Nanobody design against a Pseudomonas response regulator

The target is a response regulator from a Pseudomonas two-component system.

Target sequence: MIASWESVGRIDGNVVIVEDDPTLLRITQYIVEELGAKTVTFETADQALEYLVQSSLHCCIVIADYGVPGQINGMDLVRIVREKWPSVKTLLMSGYPLLPETVPYPTVYLPKPWTVDQLLFSISRLLRPGTPDQKL

Starting nanobody, numbered sequentially along the chain: QVQLVESGGGLVRPGGSLRLSCAASGSGFDVLLFGWYRQAPGKQRELVARILDERSIDYADSVKGRFTISRDNAKNAVYLQMNSLKPEDTAVYYCNALALSGGLYPYWGQGTQVTVSS

In silico complex, binder last:
């Protein structure tokens, strides 16, 4: 089932994208910006974490690939974000098969390879009212 | 503003064990990630083990099954239990911490020598 762009909703805020494959980074950035977001992109989770330390109030979503270079990987980043900035929503992508119980709740997990519709569906899950979230 | 102090290095015979300790001190900081690195003479510094929390630990392939990293958040300390030591484990071992202390910074200890020799 293909989700329409309109049914996904609009993103109001900054989206941090961590992906070291430049083609996937551009595709992900394009899709997210078509939903109304401003994006900040990084090739490493270390750089993304440094940005969030300074600017987490402006960030609504972190989209991270698991397998990025640096001291921390994408799973590490998502775990830190869930602990330190629980209002920031998280999407973890991986080409490596992950056990679902290792992904910190309520992070949305998106296995690679993915289609545009699968990415849009994953984002719609992050944006849905009534999705458990830890603000308040 | 964070200081790391290593201890527990020394001389040991092959097959022996050592436990390295590293304590982080200072004020107004939060250590997100501890790591142990090592550098043998003439070689580049390499990661040995790193720990975010008990569910997020990584080891170098060369030490898997022999070394165990752990952390004690109440003491701001990280440990490396090194079993079944081999001559190729001979190196200076460095504690590393990625910490929040007004910003996000990596910190390094001064190193502790581990020598595995007959």
């Amino acid at each position: 089932m293909i989700a329409s762009w309109e049914s996904v909703g609009r993103i109001d805020g900054n989206v941090v994208i961590v992906e070291d494959d430049p083609t996937l980074l551009r595709i992900t950035q394009y899709i997210v910006e078509e939903l109304g977001a401003k994006t900040v992109t990084f090739e490493t989770a270390d750089q993304a974490l440094e940005y969030l330390v300074q600017s987490s109030l402006h960030c609504c979503i972190v989209i991270a690939d698991y397998g990025v270079p640096g001291q921390i990987n994408g799973m590490d980043l998502v775990r830190i974000v869930r602990e330190k900035w629980p209002s920031v929503k998280t999407l973890l992508m991986s080409g490596y098969p992950l056990l679902p119980e290792t992904v910190p709740y309520p992070t949305v997990y998106l296995p690679k390879p993915w289609t545009v519709d699968q990415l849009l569906f994953s984002i719609s899950r992050l944006l849905r009212p009534g999705t458990p979230d830890q603000k308040l | 503003q964070v200081q790391l102090v290593e201890s527990g290095g020394g001389l040991v015979r092959p097959g022996g064990s050592l436990r390295l300790s590293c304590a982080a001190s200072g004020s107004g900081f939060d250590v997100l990630l501890f790591g142990w690195y090592r550098q043998a003479p003439g070689k580049q510094r390499e990661l040995v083990a790193r720990i975010l929390d008990e569910r997020s630990i990584d080891y170098a392939d060369s030490v898997k099954g022999r070394f165990t990293i752990s952390r004690d958040n109440a003491k701001n300390a990280v440990y490396l239990q090194m079993n079944s030591l081999k001559p190729e484990d001979t190196a200076v071992y460095y504690c590393n911490a990625l910490a929040l202390s007004g910003g996000l910074y990596p910190y390094w200890g001064q190193g502790t020598q581990v020598t595995v020799s007959s």

All structures and binding effects here are computed, not measured.

If L32->F, L52->K and S56->I go into the binder, is the complex more or less stable? Less stable, by prediction, so the starting design remains the parent sequence. In the parent, CDR1's L32 rests on target I80, while in CDR2, L52 lies against target D76, R79 and I80 and S56 hydrogen-bonds to D76. Isoleucine cannot make that bond, and lysine brings a charge near target R79. Either could hurt, but the candidate has no reliable pose to check.

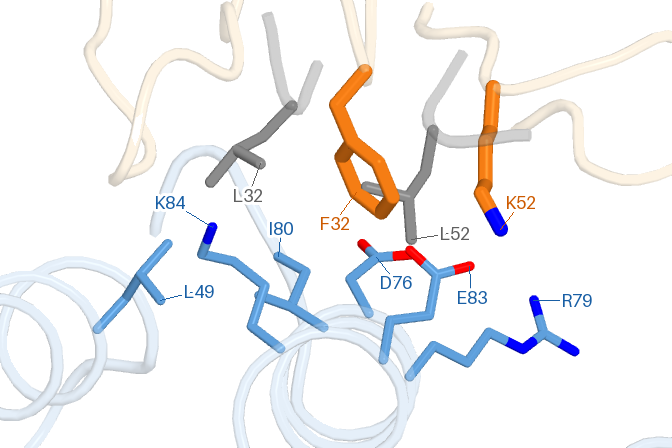
L32->F and L52->K near target D76, R79 and I80, with old side chains gray, new ones orange and target residues blue. Each close-up shows one of several predicted models, with close polar atoms joined by dashes; the text counts only contacts that most of the models share.

What happens to binding when D30->Q is introduced? Predicted binding decreases. D30, in CDR1, forms a salt bridge with target K84. The new pose is uncertain, but glutamine is neutral, so losing the charge pair is a likely cause.

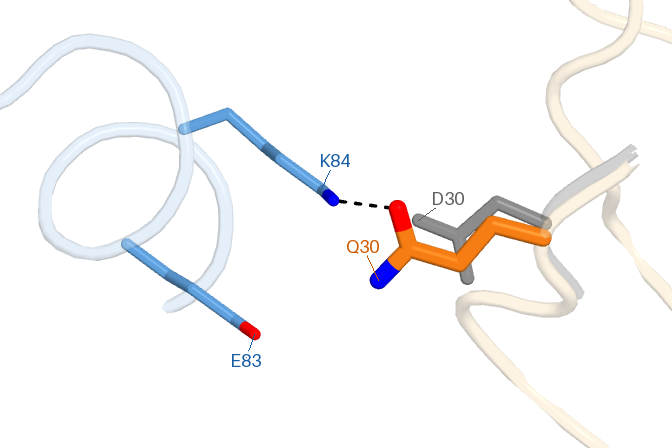
D30->Q beside target E83 and K84.

Is binding enhanced by L52->S, D53->E and L104->M? No, it is predicted to diminish. Serine is too small to cover leucine's patch at binder position 52. D53, next along CDR2, only grazes target R79, and CDR3's L104 sits against target L49 and E50. Lost packing is plausible, though without a dependable pose no single substitution can be blamed.

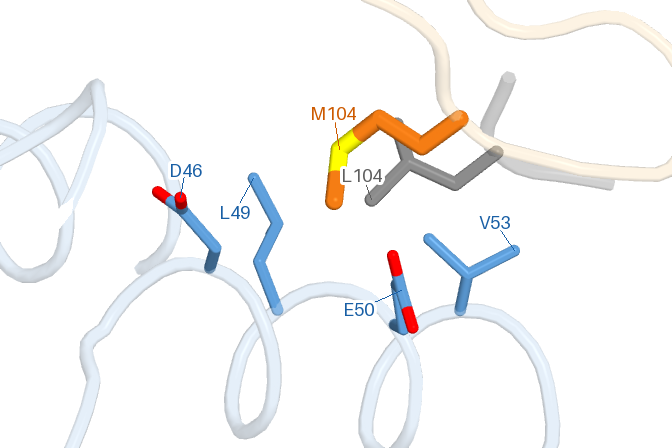
L104->M near target D46, L49, E50 and V53.

What is the verdict on P106->S? Favourable; predicted binding goes up, and this candidate becomes the parent sequence. Both residues at this CDR3 position just brush target Q71, so the contacts do not explain the gain. Replacing rigid proline may let the loop settle more comfortably.

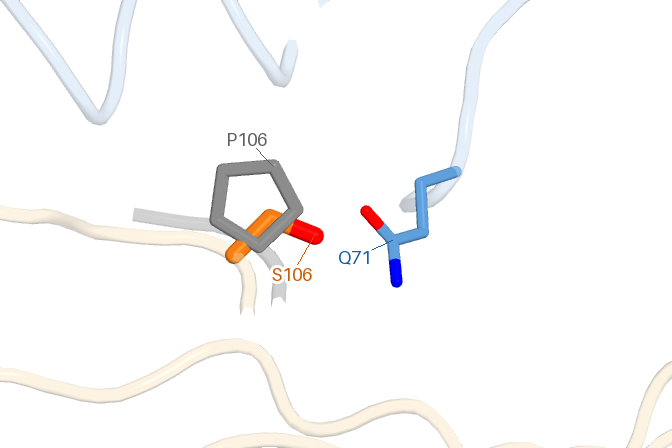
P106->S beside target Q71.

Do L52->F and L98->Y make the complex more or less stable? Less stable, in the model. L52 fits against target D76, R79 and I80, while CDR3's L98 lightly touches target L49, Q71 and I72. Two aromatic rings may be too bulky here, although the candidate cannot be placed with confidence.

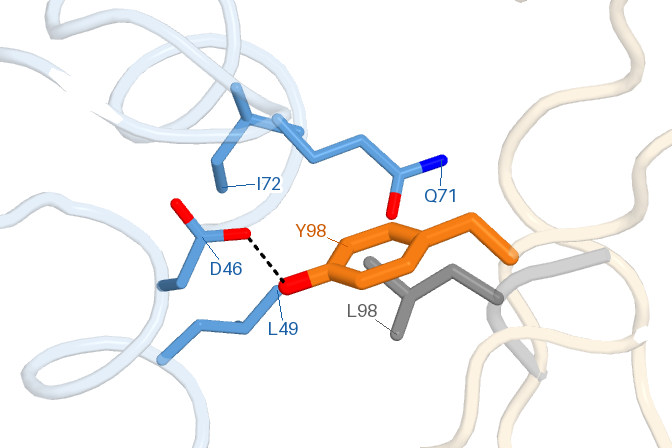
L98->Y among target D46, L49, Q71 and I72.

Suppose L32->V and S56->F are introduced: what happens to binding? Computed binding falls sharply. Valine shortens the side chain that meets target I80, and phenylalanine removes the hydroxyl that bonds to target D76. No trustworthy pose emerges to show whether anything replaces those contacts.

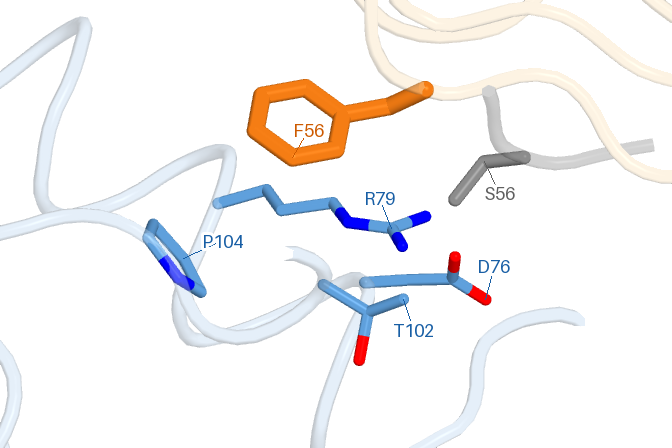
S56->F near target D76 and R79.

Does the candidate with D30->E and R55->G bind better? No, binding is expected to weaken. E30 keeps the salt bridge to target K84, and glycine removes a CDR2 positive charge near target R79, leaving no stable contact. Binder S106 gains a hydrogen bond to target Q71, but L32 shifts from target I80 to K84, and binder D53 approaches the like-charged target E83. Those shifts may outweigh the gains.

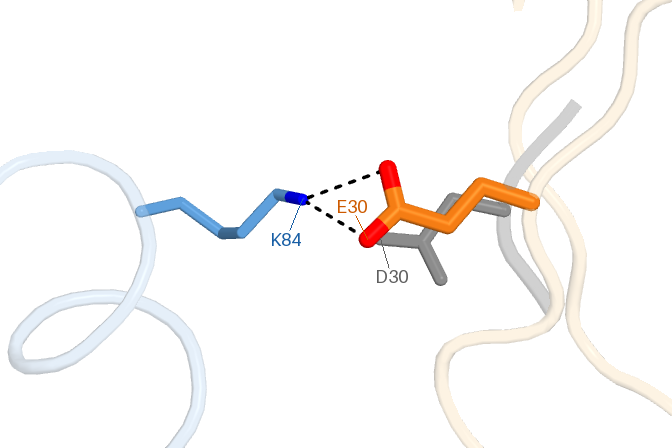
D30->E beside target K84.

How do R50->Y and L104->G rate? Strongly unfavourable; modelled binding drops a long way. R50, in CDR2, forms a salt bridge with target D76 and a hydrogen bond to the backbone of target Q71. Tyrosine lacks its charge, and glycine has no side chain to lay against target L49 and E50. The pose is unresolved, but two anchors are probably lost at once.

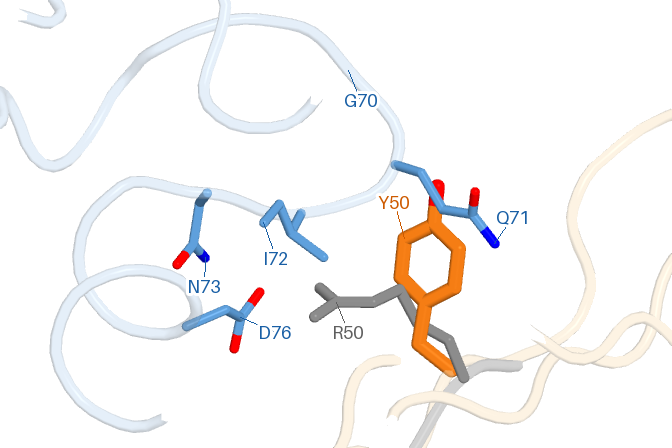
R50->Y near target Q71, N73 and D76, with the candidate laid onto the parent's pose.

With R50->Y and R55->K in the binder, is the complex more or less stable? Far less stable, by prediction, and again without a convincing pose. Lysine preserves the positive charge near target R79, while tyrosine gives up the salt bridge to target D76. Both candidates carrying Y50 fare badly, which points to that position, though neither tests it alone.

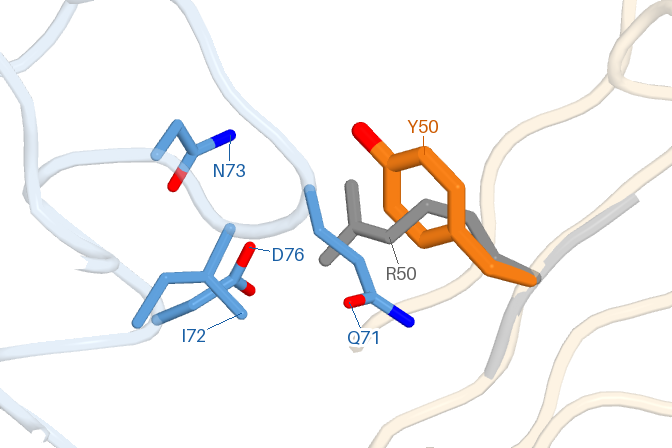
R50->Y beside target Q71 and D76, with the candidate overlaid on the parent's pose.

What do L32->V, D53->E and S56->F do to binding? Predicted binding increases, making this the parent sequence. V32 still meets target I80, F56 trades the hydrogen bond with target D76 for packing on R79, and E53 moves from grazing target R79 to grazing I80, E83 and K84. Binder R55 now pairs with target E83, L98 packs against target Q71, and the backbone of CDR3's G102 bonds to target Q54, though R50 loses its bond to Q71.

The same parent did far worse with only V32 and F56, so D53->E makes the difference in this combination. Its own contacts are faint, and it may work by allowing the interface to rearrange.

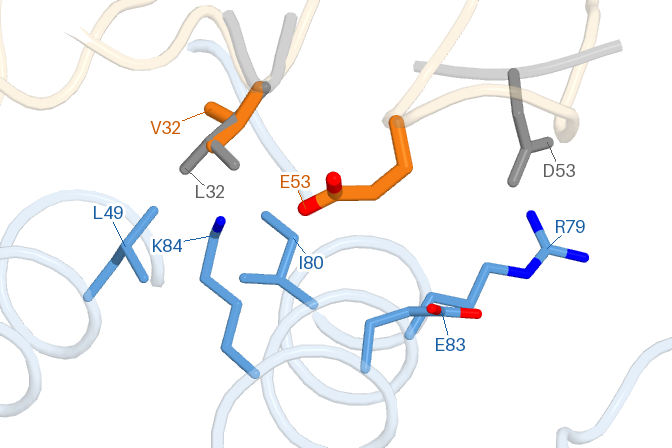
L32->V and D53->E near target R79, I80, E83 and K84.

Is binding enhanced by L52->F alone? No, the prediction is much weaker binding, with no credible pose. Leucine nestles against target D76, R79 and I80. Serine, lysine and phenylalanine have all appeared here in poorer candidates, suggesting that this spot needs a medium-sized, aliphatic side chain.

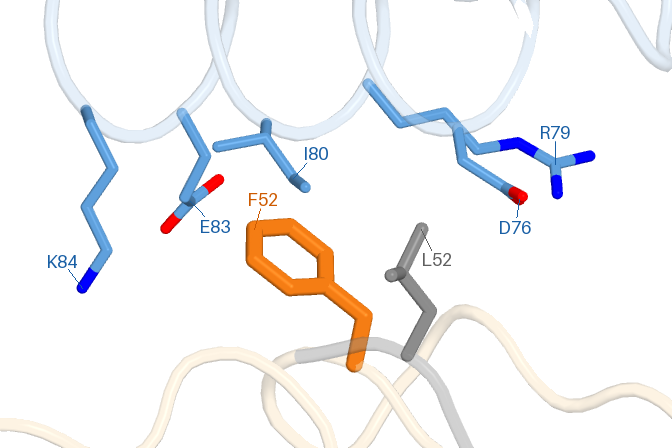
L52->F against target D76, R79 and I80.

What verdict does the reversal F56->S earn? Unfavourable; computed binding goes down. The ring packs against target R79, whereas serine only skims D76 and R79 and does not recover its old hydrogen bond. Binder E53 gains a salt bridge to R79, but R55 loses its own to target E83. An aromatic face seems to suit the target's arginine in this arrangement.

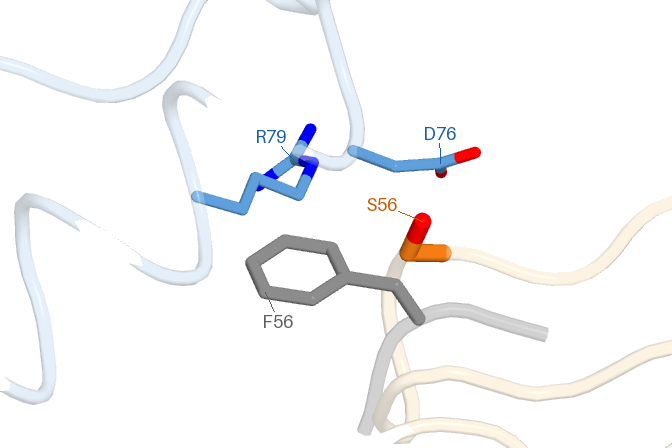
F56->S beside target D76 and R79.

Would R50->K and L104->M leave the complex more or less stable? Less stable, according to the model. K50 retains the salt bridge to target D76, and M104 keeps leucine's packing on target D46, L49 and E50 while adding a backbone hydrogen bond to E50. Binder D58 pairs with target R79 but also nears the like-charged D76, and L98 loses its packing on target Q71. These mixed changes give no clear explanation.

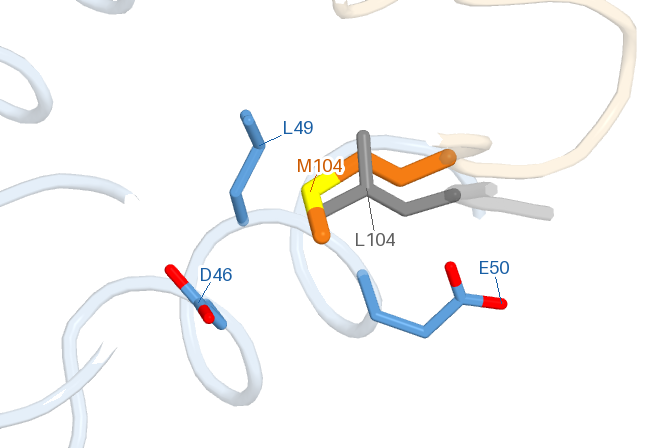
L104->M against target D46, L49 and E50.

How does binding respond to L98->Y, L104->K and S106->G? It is predicted to decrease. Y98 extends leucine's packing on target Q71 to D46, L49 and I72 and hydrogen-bonds to D46, while binder Y105 picks up target D46 and E50. However, K104 abandons leucine's patch on target D46, L49 and E50, G106 lacks the hydrogen bond that S106 makes to target Q71 in this parent, and binder G102 releases target Q54. The tyrosines apparently cannot make up for those losses.

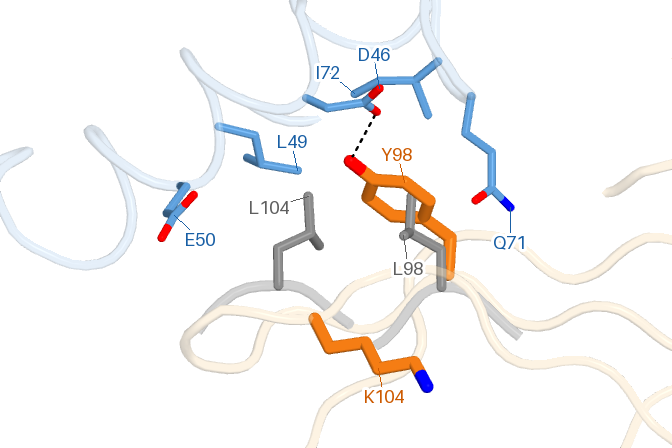
L98->Y and L104->K near target D46, L49, E50, Q71 and I72.

Do R50->K and R55->G together enhance binding? Yes, the prediction is enhanced binding, and both are kept. K50 holds the salt bridge to target D76, while G55 gives up arginine's bridge to target E83. Binder E54 now pairs with target R79, and F56 reaches target M75, although binder L98, L100 and L104 lose packing on target Q71, V53 and D46, respectively. Glycine may free CDR2 to fit more closely. Each substitution appeared earlier in a poorer candidate, so their value seems to depend on context.

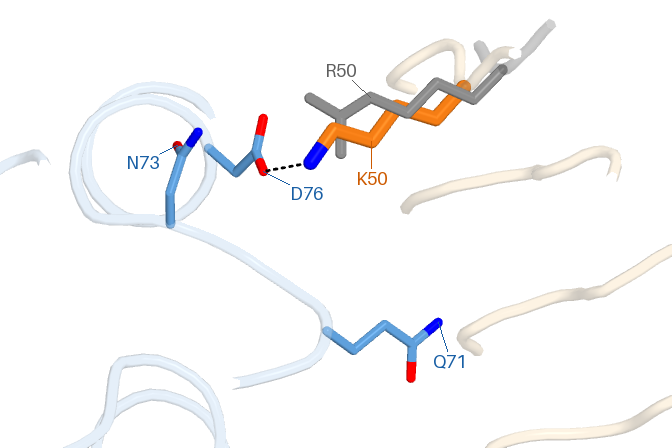
R50->K near target Q71, N73 and D76.

This last candidate is the best overall, carrying L32->V, R50->K, D53->E, R55->G, S56->F and P106->S. Its predicted binding is far better than the starting design's, with moderate confidence in the modelled interface.

Final nanobody: QVQLVESGGGLVRPGGSLRLSCAASGSGFDVVLFGWYRQAPGKQRELVAKILEEGFIDYADSVKGRFTISRDNAKNAVYLQMNSLKPEDTAVYYCNALALSGGLYSYWGQGTQVTVSS

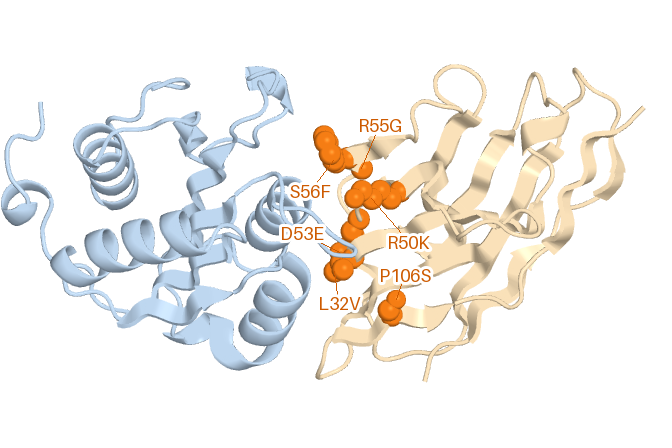
The final complex, with the target pale blue, the binder pale orange and side chains that differ from the start as orange spheres.

The predictions favour charge matching along the target's helix from D76 to K84: a positive residue at binder position 50 for target D76, acids at 30 and 53 for target K84, and an acid at 54 for target R79. They also favour leucine at binder 52 against target R79 and I80, and phenylalanine at 56 against target M75 and R79. In CDR3, binder L100 packs on target K84 and L104 on target L49 and E50, while polar N96 and S106 hydrogen-bond to target Q71 and the G102 backbone to target Q54.

The clearest things to avoid in the binder are phenylalanine at 52, neutral glutamine at 30, proline at 106 and, once the ring is established at 56, a return to serine. Tyrosine at 50 and replacements for L104 also look unpromising, though they appear only alongside other substitutions.